The surface that the binder covers is built from helices, a stretch of strand and the adjoining loops, with a mixture of acidic, polar and hydrophobic side chains. It belongs to a calcium-binding protein from Actinomycetota, possibly a single domain of that protein. The binder is a nanobody of 117 residues.

Target sequence: MHSDDDLDELIERIAVDAYGDEGYWCFLQAIENETTSPIPATLVGVPVHLTGIDFDGDERRGLVANVERDGHATTISILDIALPDPQQTTAHVIAAYQRWLGLT

Starting nanobody: QVQLAESGGGLVQPGGSLRLSCSASGGTGIFNRMGWYRQAPGKQRELVASIRSGWTVSTNYADSVKGRFTISRDNVEKRVYLEMNNLKPEDTAVYYCNAFNDFAMYWGQGTQVTVSS

Folding the sequences together gives this model.
């Protein structure tokens, strides 16, 4: 439940005065601050656990998520995961990231 | 309250080396990412190198400096270093220390690096 105005306000708080790739680091920090342990997610409808996030400097790929299922781990774009509760804080910050990228 | 202080800049000939240092003081909490950006006159500020210890410990380098620059951290002090080898005129810039804690992103005042014969 995130209005465009709510997301724009959050973007300004997270990435104020950010330039170039700095916004990616700002959002990485913001998402990490809200994520305290492995949390459930889906990857194209498949249940996984979100176990970490990172940024490797590749702006085309953007923020990446480490996900795990049945002992198998992989790294994918954070844009490819969904969280079950869109009102949880982690989902809210990810939504702000998507809007900052211009995807929503 | 957080202050970042850079040192180690200067004038060096092409092919030379410099070591930048940055120390963080003030504030509470842990700086989980520290790094270096640079800005040449008339250009946008760009990432040079970073080191972070979030969920994962990782380093990142700009493609233009890979193999020549090395970032490292002092485990005892709140310090980050940038060892710069095989310097080129294109590396001439003001180098800024950058750090993140749980609350904000912080910048140092910058140190000039000039690579010229």
């Amino acid at each position: 439940m995130h209005s465009d105005d709510d997301l724009d306000e959050l973007i300004e708080r997270i990435a104020v005065d950010a330039y170039g790739d700095e916004g990616y680091w700002c959002f990485l920090q913001a998402i990490e601050n809200e994520t305290t342990s492995p949390i459930p997610a889906t990857l194209v409808g498949v249940p996984v656990h979100l176990t970490g996030i990172d940024f490797d400097g590749d702006e085309r790929r953007g923020l990446v998520a480490n996900v795990e299922r049945d002992g198998h781990a992989t790294t994918i774009s954070i844009l490819d995961i969904a969280l079950p509760d869109p009102q949880q804080t982690t989902a809210h910050v990810i939504a702000a990231y998507q809007r900052w990228l211009g995807l929503t | 309250q957080v202050q970042l202080a850079e040192s180690g800049g200067g004038l060096v000939q092409p092919g030379g080396s410099l070591r930048l240092s940055c120390s963080a003081s003030g504030g509470t909490g842990i700086f989980n990412r520290m790094g270096w950006y640079r800005q040449a006159p008339g250009k946008q500020r760009e990432l040079v190198a970073s080191i972070r210890s979030g969920w994962t410990v990782s380093t990142n380098y700009a493609d233009s400096v890979k193999g020549r620059f090395t970032i490292s951290r002092d485990n005892v002090e709140k310090r980050v270093y940038l060892e710069m080898n095989n310097l080129k005129p294109e590396d001439t810039a003001v180098y800024y220390c950058n750090a993140f804690n749980d609350f904000a992103m912080y910048w140092g005042q910058g140190t000039q690096v000039t690579v010229s014969s």

All structures here are computer models, and every effect on binding is predicted from them rather than measured. Residues are numbered sequentially along each chain, not by an antibody scheme. Each round mutates the working design, meaning the best nanobody so far, and compares the variant with it. At the outset this is the starting sequence, which the modelling cannot place reliably on the target.

The first round tries W55Y in the nanobody's CDR2 loop. Put simply, the binder is predicted to stick to the target about as well as before. One aromatic ring replaces another, and neither version settles into a dependable pose, so there are no contacts to compare. W55 stays.

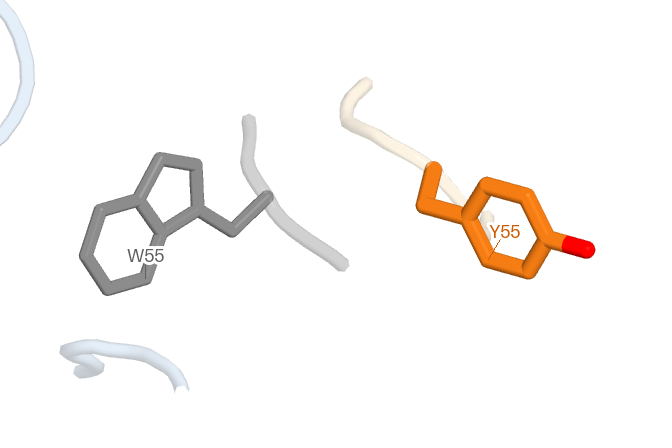
W55Y, with the old binder overlaid on the new pose and no target residue near enough to draw; close-ups show old side chains in gray, new ones in orange and target residues in blue. Here and below, any dashes link polar atoms that lie close in one sampled model; some don't hold up in repeat predictions, and the text doesn't count them.

The R52L variant, also in CDR2, is thought to leave the binder less able to bind. Leucine removes a positive charge, which could matter against so acidic a protein. With both poses uncertain, that remains an inference, and the mutation is dropped.

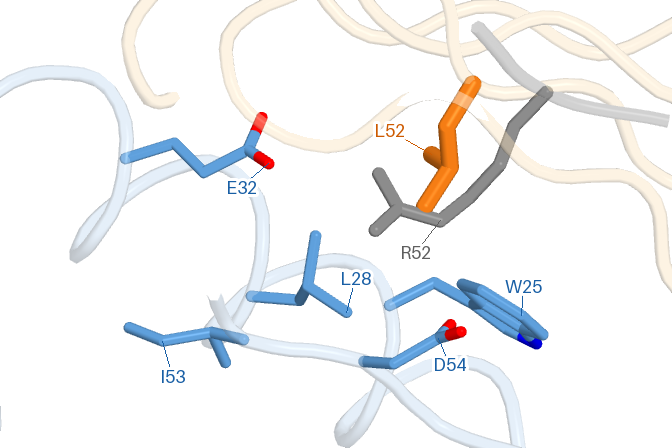
R52L with target residues W25, L28, E32, I53 and D54.

The R52W form is expected to grip the target less tightly. A large aromatic ring does not make up for the arginine, which again hints that charge is useful here, though there is still no reliable interface to inspect. R52 is retained.

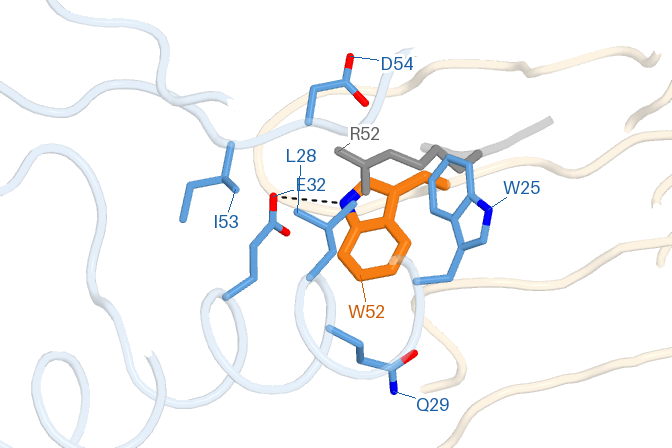
R52W with target residues W25, L28, Q29, E32 and D54.

Next comes N32I/S50G/R52S, spanning CDR1 and CDR2, and the computed effect on binding is unfavorable. The variant gives up an amide, a hydroxyl and the same positive charge, and its placement remains unresolved. The loss cannot be assigned to any one mutation, and none is kept.

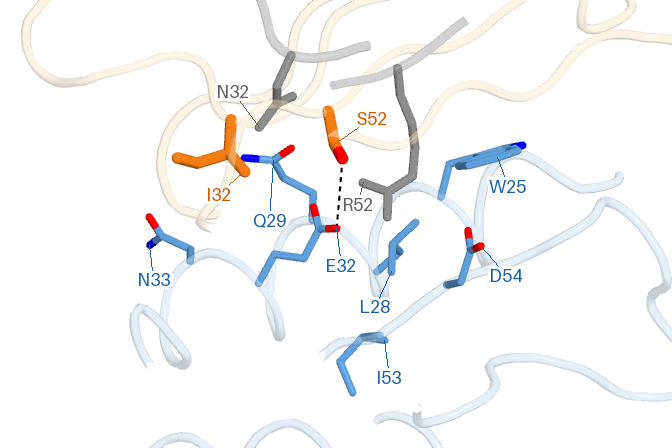
R52S and N32I with target residues W25, Q29, E32, N33 and D54.

F100L, in CDR3, is predicted to make the binder stick far more tightly. A well-defined pose now appears, with L100 resting against W25, C26 and Q29 on a target helix. Both side chains are hydrophobic, so the likely difference is fit: the smaller leucine can nestle where a rigid ring cannot. This variant becomes the working design.

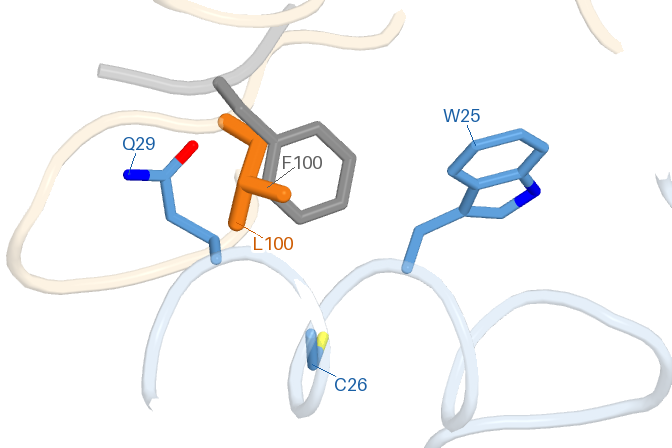
F100L with target residues W25, C26 and Q29.

The R33M/R52K/S58T variant is thought to be better able to bind. In CDR1, R33 forms a salt bridge to target D21 and lies against target W25; methionine keeps only the latter contact. In CDR2, lysine preserves the arginine's salt bridge to target E32 and its packing with L28. It gives up W25 and a hydrogen bond to Q29, but reaches D54 and bonds to the backbone of I53. T58 touches and hydrogen-bonds to target D54, whereas serine has no lasting contact.

Elsewhere, binder Y37 trades contact with target E22 for a hydrogen bond to W25, binder S50 meets target W25, and binder W55 meets target P38. Framework residues Q44 and R45 lose their contacts with target Y19 and E22. The interface seems to shift toward the target's strand, but this round cannot divide the credit. All three mutations are carried forward.

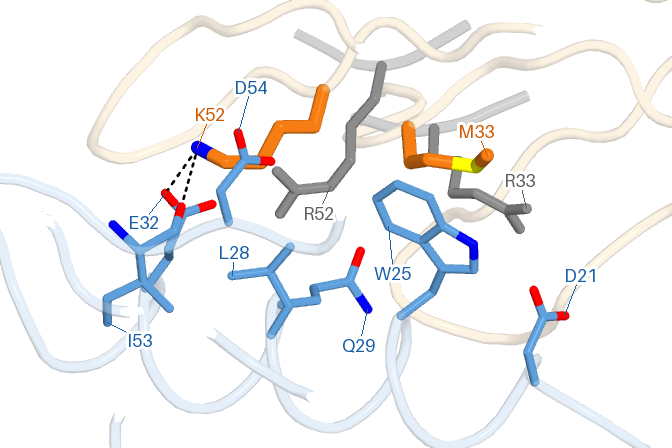
R52K and R33M with target residues D21, W25, E32, I53 and D54.

The D102N form, altered in CDR3, is modelled as gripping far less tightly. The aspartate only grazes target Q29 and N33, yet its neutral counterpart leaves the binder without a dependable pose. These faint contacts do not explain so large a loss. D102 stays.

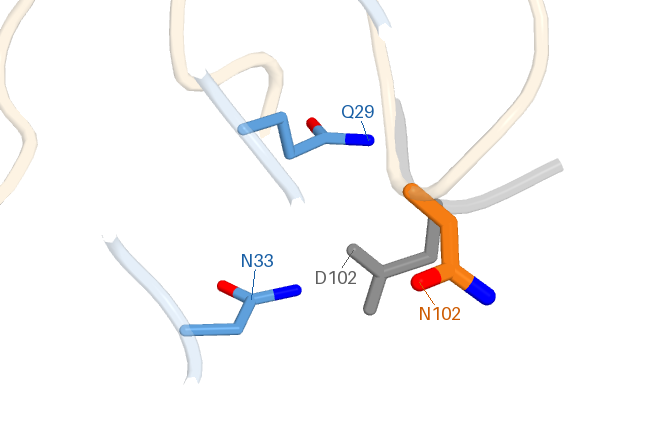
D102N, overlaid on the earlier design's pose, with target residues Q29 and N33.

For S53N/T56P/L100V, the predicted effect is strongly unfavorable, and the pose becomes uncertain. In the working design, S53 skims target E32, T56 hydrogen-bonds to it through both backbone and side chain, and L100 sits against the helix. Proline has neither a hydroxyl nor a backbone NH, and valine is shorter than leucine. Either could hurt, but their effects cannot be separated from each other or from S53N. The set is discarded.

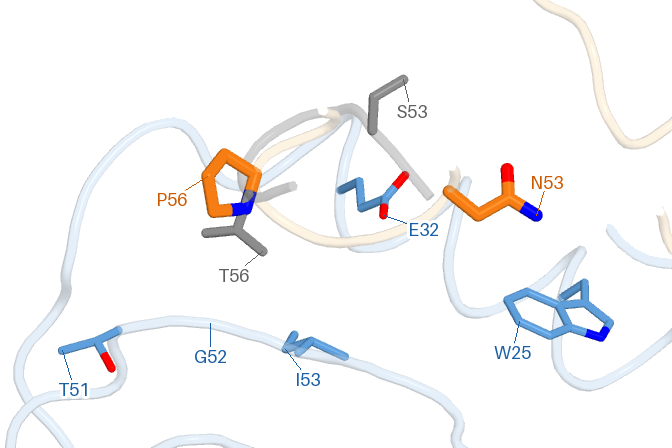
T56P and S53N with target residues W25, E32, T51, G52 and I53.

Put simply, T58L in CDR2 is expected to make the binder stick much less tightly. Threonine offers target D54 both a hydrogen bond and close packing, while the leucine variant cannot be placed reliably. A larger, purely hydrocarbon side chain is probably a poor neighbor for that carboxylate, and T58 remains.

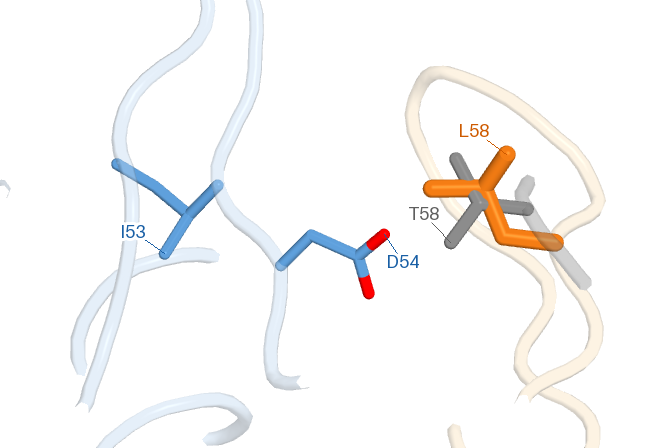
T58L with target residues I53 and D54.

The N32D/T58S/D102I variant is thought to be far less able to bind, and its position on the target is no longer clear. It puts a charge on N32, which hydrogen-bonds to target Q29, trims a methyl group from T58 beside target D54, and makes the lightly touching D102 hydrophobic. The earlier D102N result casts suspicion on the last change without clearing the others. None is adopted.

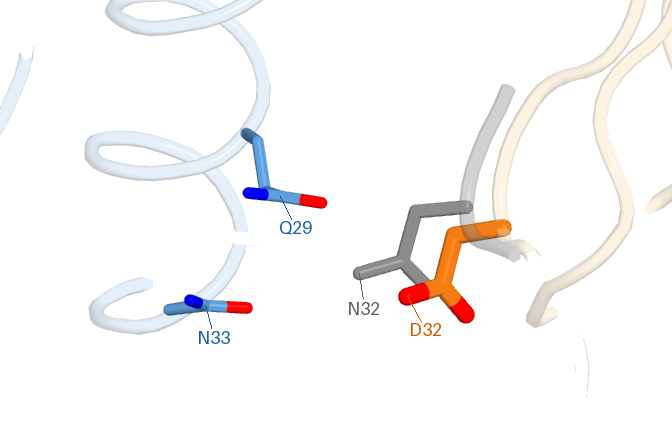
N32D, overlaid on the earlier design's pose, with target residues Q29 and N33.

The G54Y form, changed in CDR2, is predicted to grip far less tightly. Tyrosine presses against target E32, which glycine only brushes, but binder T56 loses its backbone hydrogen bond to E32 and T58 no longer packs against target D54. The added bulk, or the loss of glycine's flexibility, may displace the loop. G54 is kept.

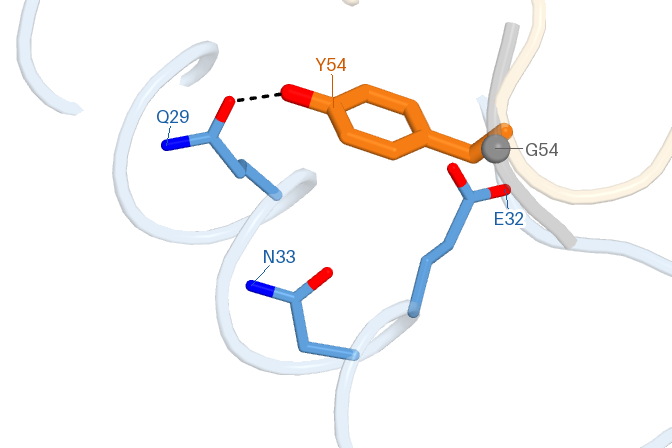
G54Y with target residues Q29, E32 and N33.

L100F restores the original CDR3 residue, and the computed verdict is strongly unfavorable. The defined pose, with leucine against target W25, C26 and Q29, disappears. Even with the later CDR1 and CDR2 mutations present, the ring seems not to fit, so leucine stays.

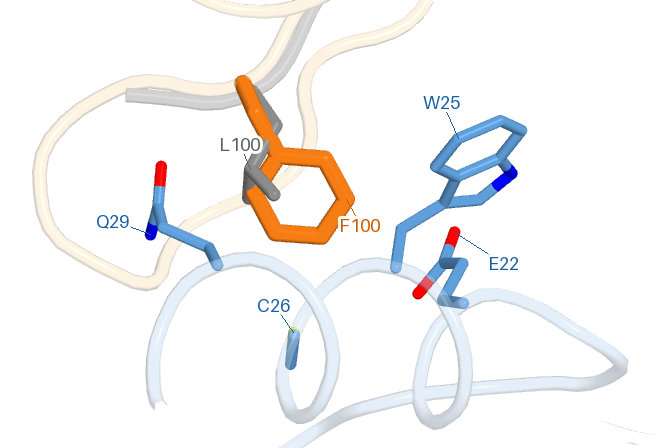
L100F, overlaid on the earlier design's pose, with target residues E22, W25, C26 and Q29.

Another reversion, K52R, is predicted to make the binder stick less tightly. Arginine keeps the links to target E32 and I53 and adds a salt bridge to D54 and contact with W25. Binder W55 gains hydrogen bonds to the target backbone at E32 and T35, but loses contact with P38. Meanwhile T56 loses its backbone bond to target E32, and T58 its hydrogen bond to target D54.

The slimmer lysine appears to leave its neighbors better placed, and it is retained. This comparison also suggests that R52K contributes to the earlier gain from R33M/R52K/S58T.

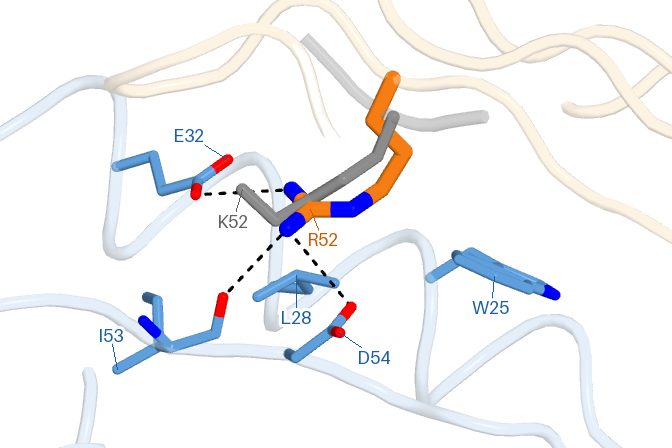
K52R with target residues W25, L28, E32, I53 and D54.

The N32Q variant, in CDR1, is thought to be less able to bind. Both amides touch and hydrogen-bond to target Q29, but with glutamine, binder T58 loses its packing against target D54. The longer side chain may nudge the whole binder, although the contacts explain little. N32 stays.

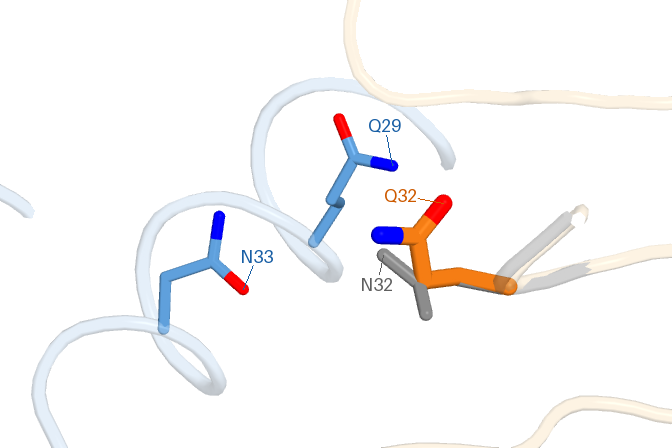
N32Q with target residues Q29 and N33.

The S50M form, altered in CDR2, is expected to grip less tightly. Methionine lies against target W25 just as serine does, while binder M33 gains contacts with target L28 and Q29, and Y37 with target E22. However, binder N32 lets go of target Q29, and T56 loses its backbone bond to target E32. The extra volume seems to buy packing at the cost of hydrogen bonds, and serine is kept.

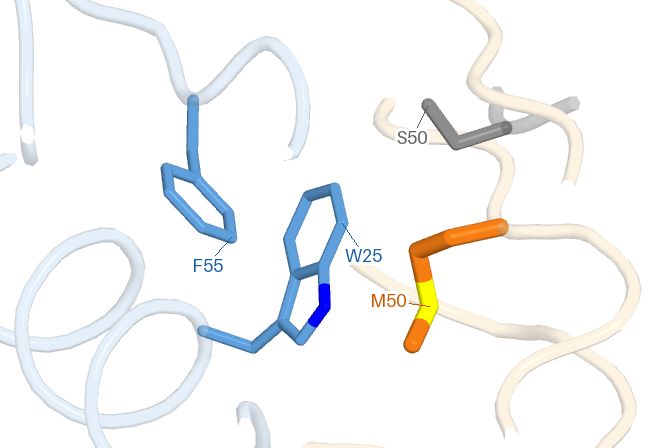
S50M with target residues W25 and F55.

For L100I, the predicted effect is strongly unfavorable. Isoleucine matches leucine in size but branches closer to the backbone, and the variant finds no reliable seat against target W25, C26 and Q29. Shape appears to matter as well as volume at this CDR3 position, so L100 remains.

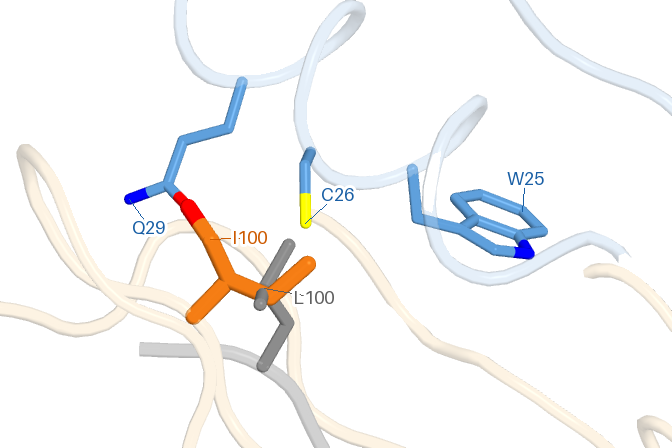
L100I with target residues W25, C26 and Q29.

Put simply, T56R in CDR2 is predicted to make the binder stick far less tightly. Arginine might seem a natural partner for target E32, but threonine already hydrogen-bonds to that residue, and the pose becomes uncertain without it. A compact hydroxyl group probably suits the spot better than a long, charged chain. The mutation is dropped.

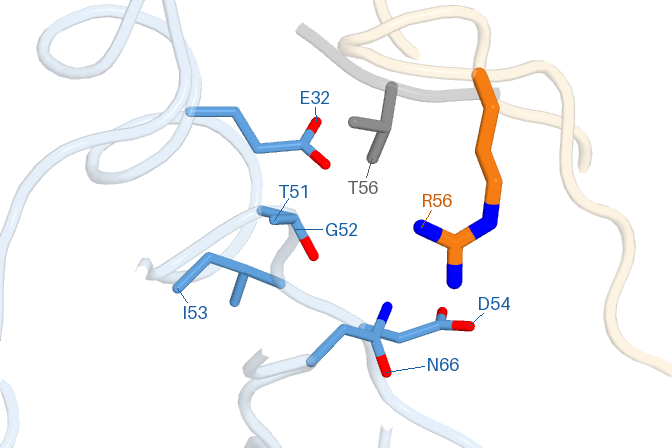
T56R with target residues E32, T51, G52, I53 and D54.

The F103Y variant, in CDR3, is thought to be better able to bind. Phenylalanine makes no persistent contact, whereas tyrosine lies against target I14, C26, Q29 and A30, hydrogen-bonds to N33, and bonds through its backbone to Q29. Binder K52 also gains contact with target W25, and binder W55 a hydrogen bond to the backbone of target T36. The added hydroxyl plausibly holds the ring in place on the helical surface. F103Y joins the working design.

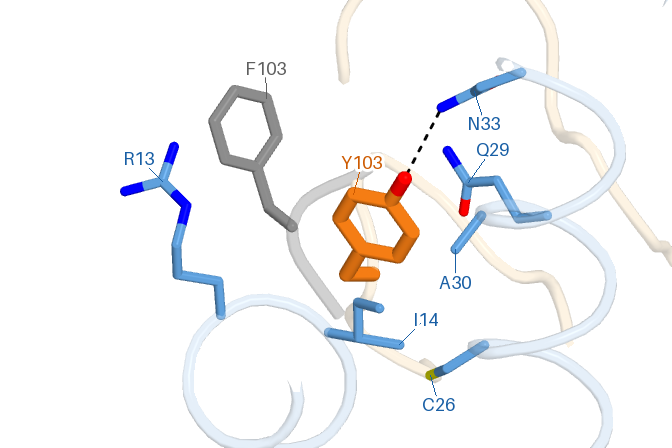
F103Y, with the old binder overlaid on the new pose, and target residues I14, C26, Q29, A30 and N33.

The L100M form is modelled as gripping far less tightly. Methionine is hydrophobic but unbranched and flexible, and the pose that holds leucine against target W25, C26 and Q29 is no longer dependable. As with phenylalanine and isoleucine, hydrophobicity alone seems insufficient, and leucine is retained.

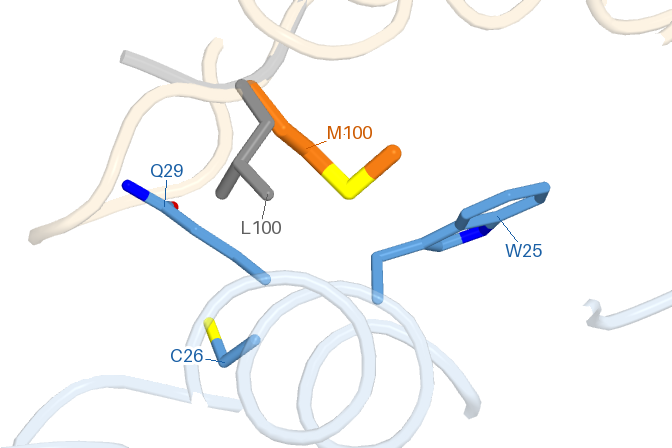
L100M, overlaid on the earlier design's pose, with target residues W25, C26 and Q29.

The best design overall carries R33M/R52K/S58T/F100L/F103Y. It is predicted to bind far better than the starting nanobody, and its interface is modelled with confidence.

Final nanobody: QVQLAESGGGLVQPGGSLRLSCSASGGTGIFNMMGWYRQAPGKQRELVASIKSGWTVTTNYADSVKGRFTISRDNVEKRVYLEMNNLKPEDTAVYYCNALNDYAMYWGQGTQVTVSS

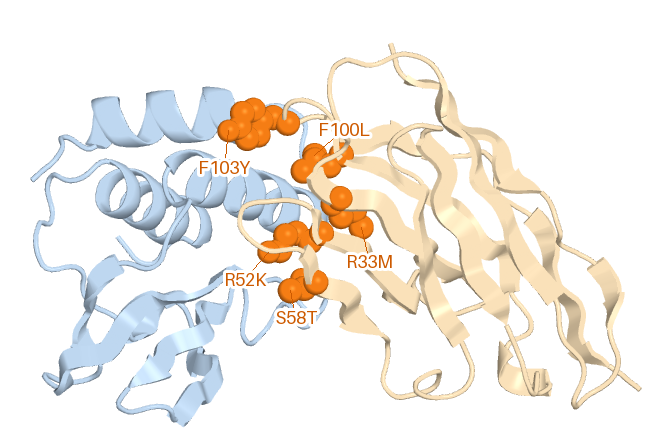
The whole final complex, with the target in pale blue, the binder in pale orange and the side chains that differ from the start as orange spheres.

On the target's helical face, the predictions favor closely fitted hydrophobic side chains bordered by hydrogen bonds. Binder position 100 needs leucine against target W25, C26 and Q29, and position 103 does better with tyrosine, which spans target I14 to N33. Binder M33, S50 and M105 also surround target W25, while the short amide of N32 holds target Q29. From the framework, Y37 hydrogen-bonds to target D21 and W25, and W107 to target E22.

Toward the strand, the predictions favor lysine at binder position 52 to pair with target E32, and threonine at 58 to bond with target D54, alongside framework N60. Binder W55 covers the target's T35 to P38 loop and L50 to I53 strand, although its only replacement is tested before a reliable pose exists.

The models argue against uncharged residues at binder position 52, bulkier ones at 32, 50, 54, 56 and 58, and even close relatives of leucine at 100. They also favor leaving D102 alone, despite its slight contact. On this surface, an added salt bridge or packing contact is not expected to help when it costs the hydrogen bonds of neighboring residues.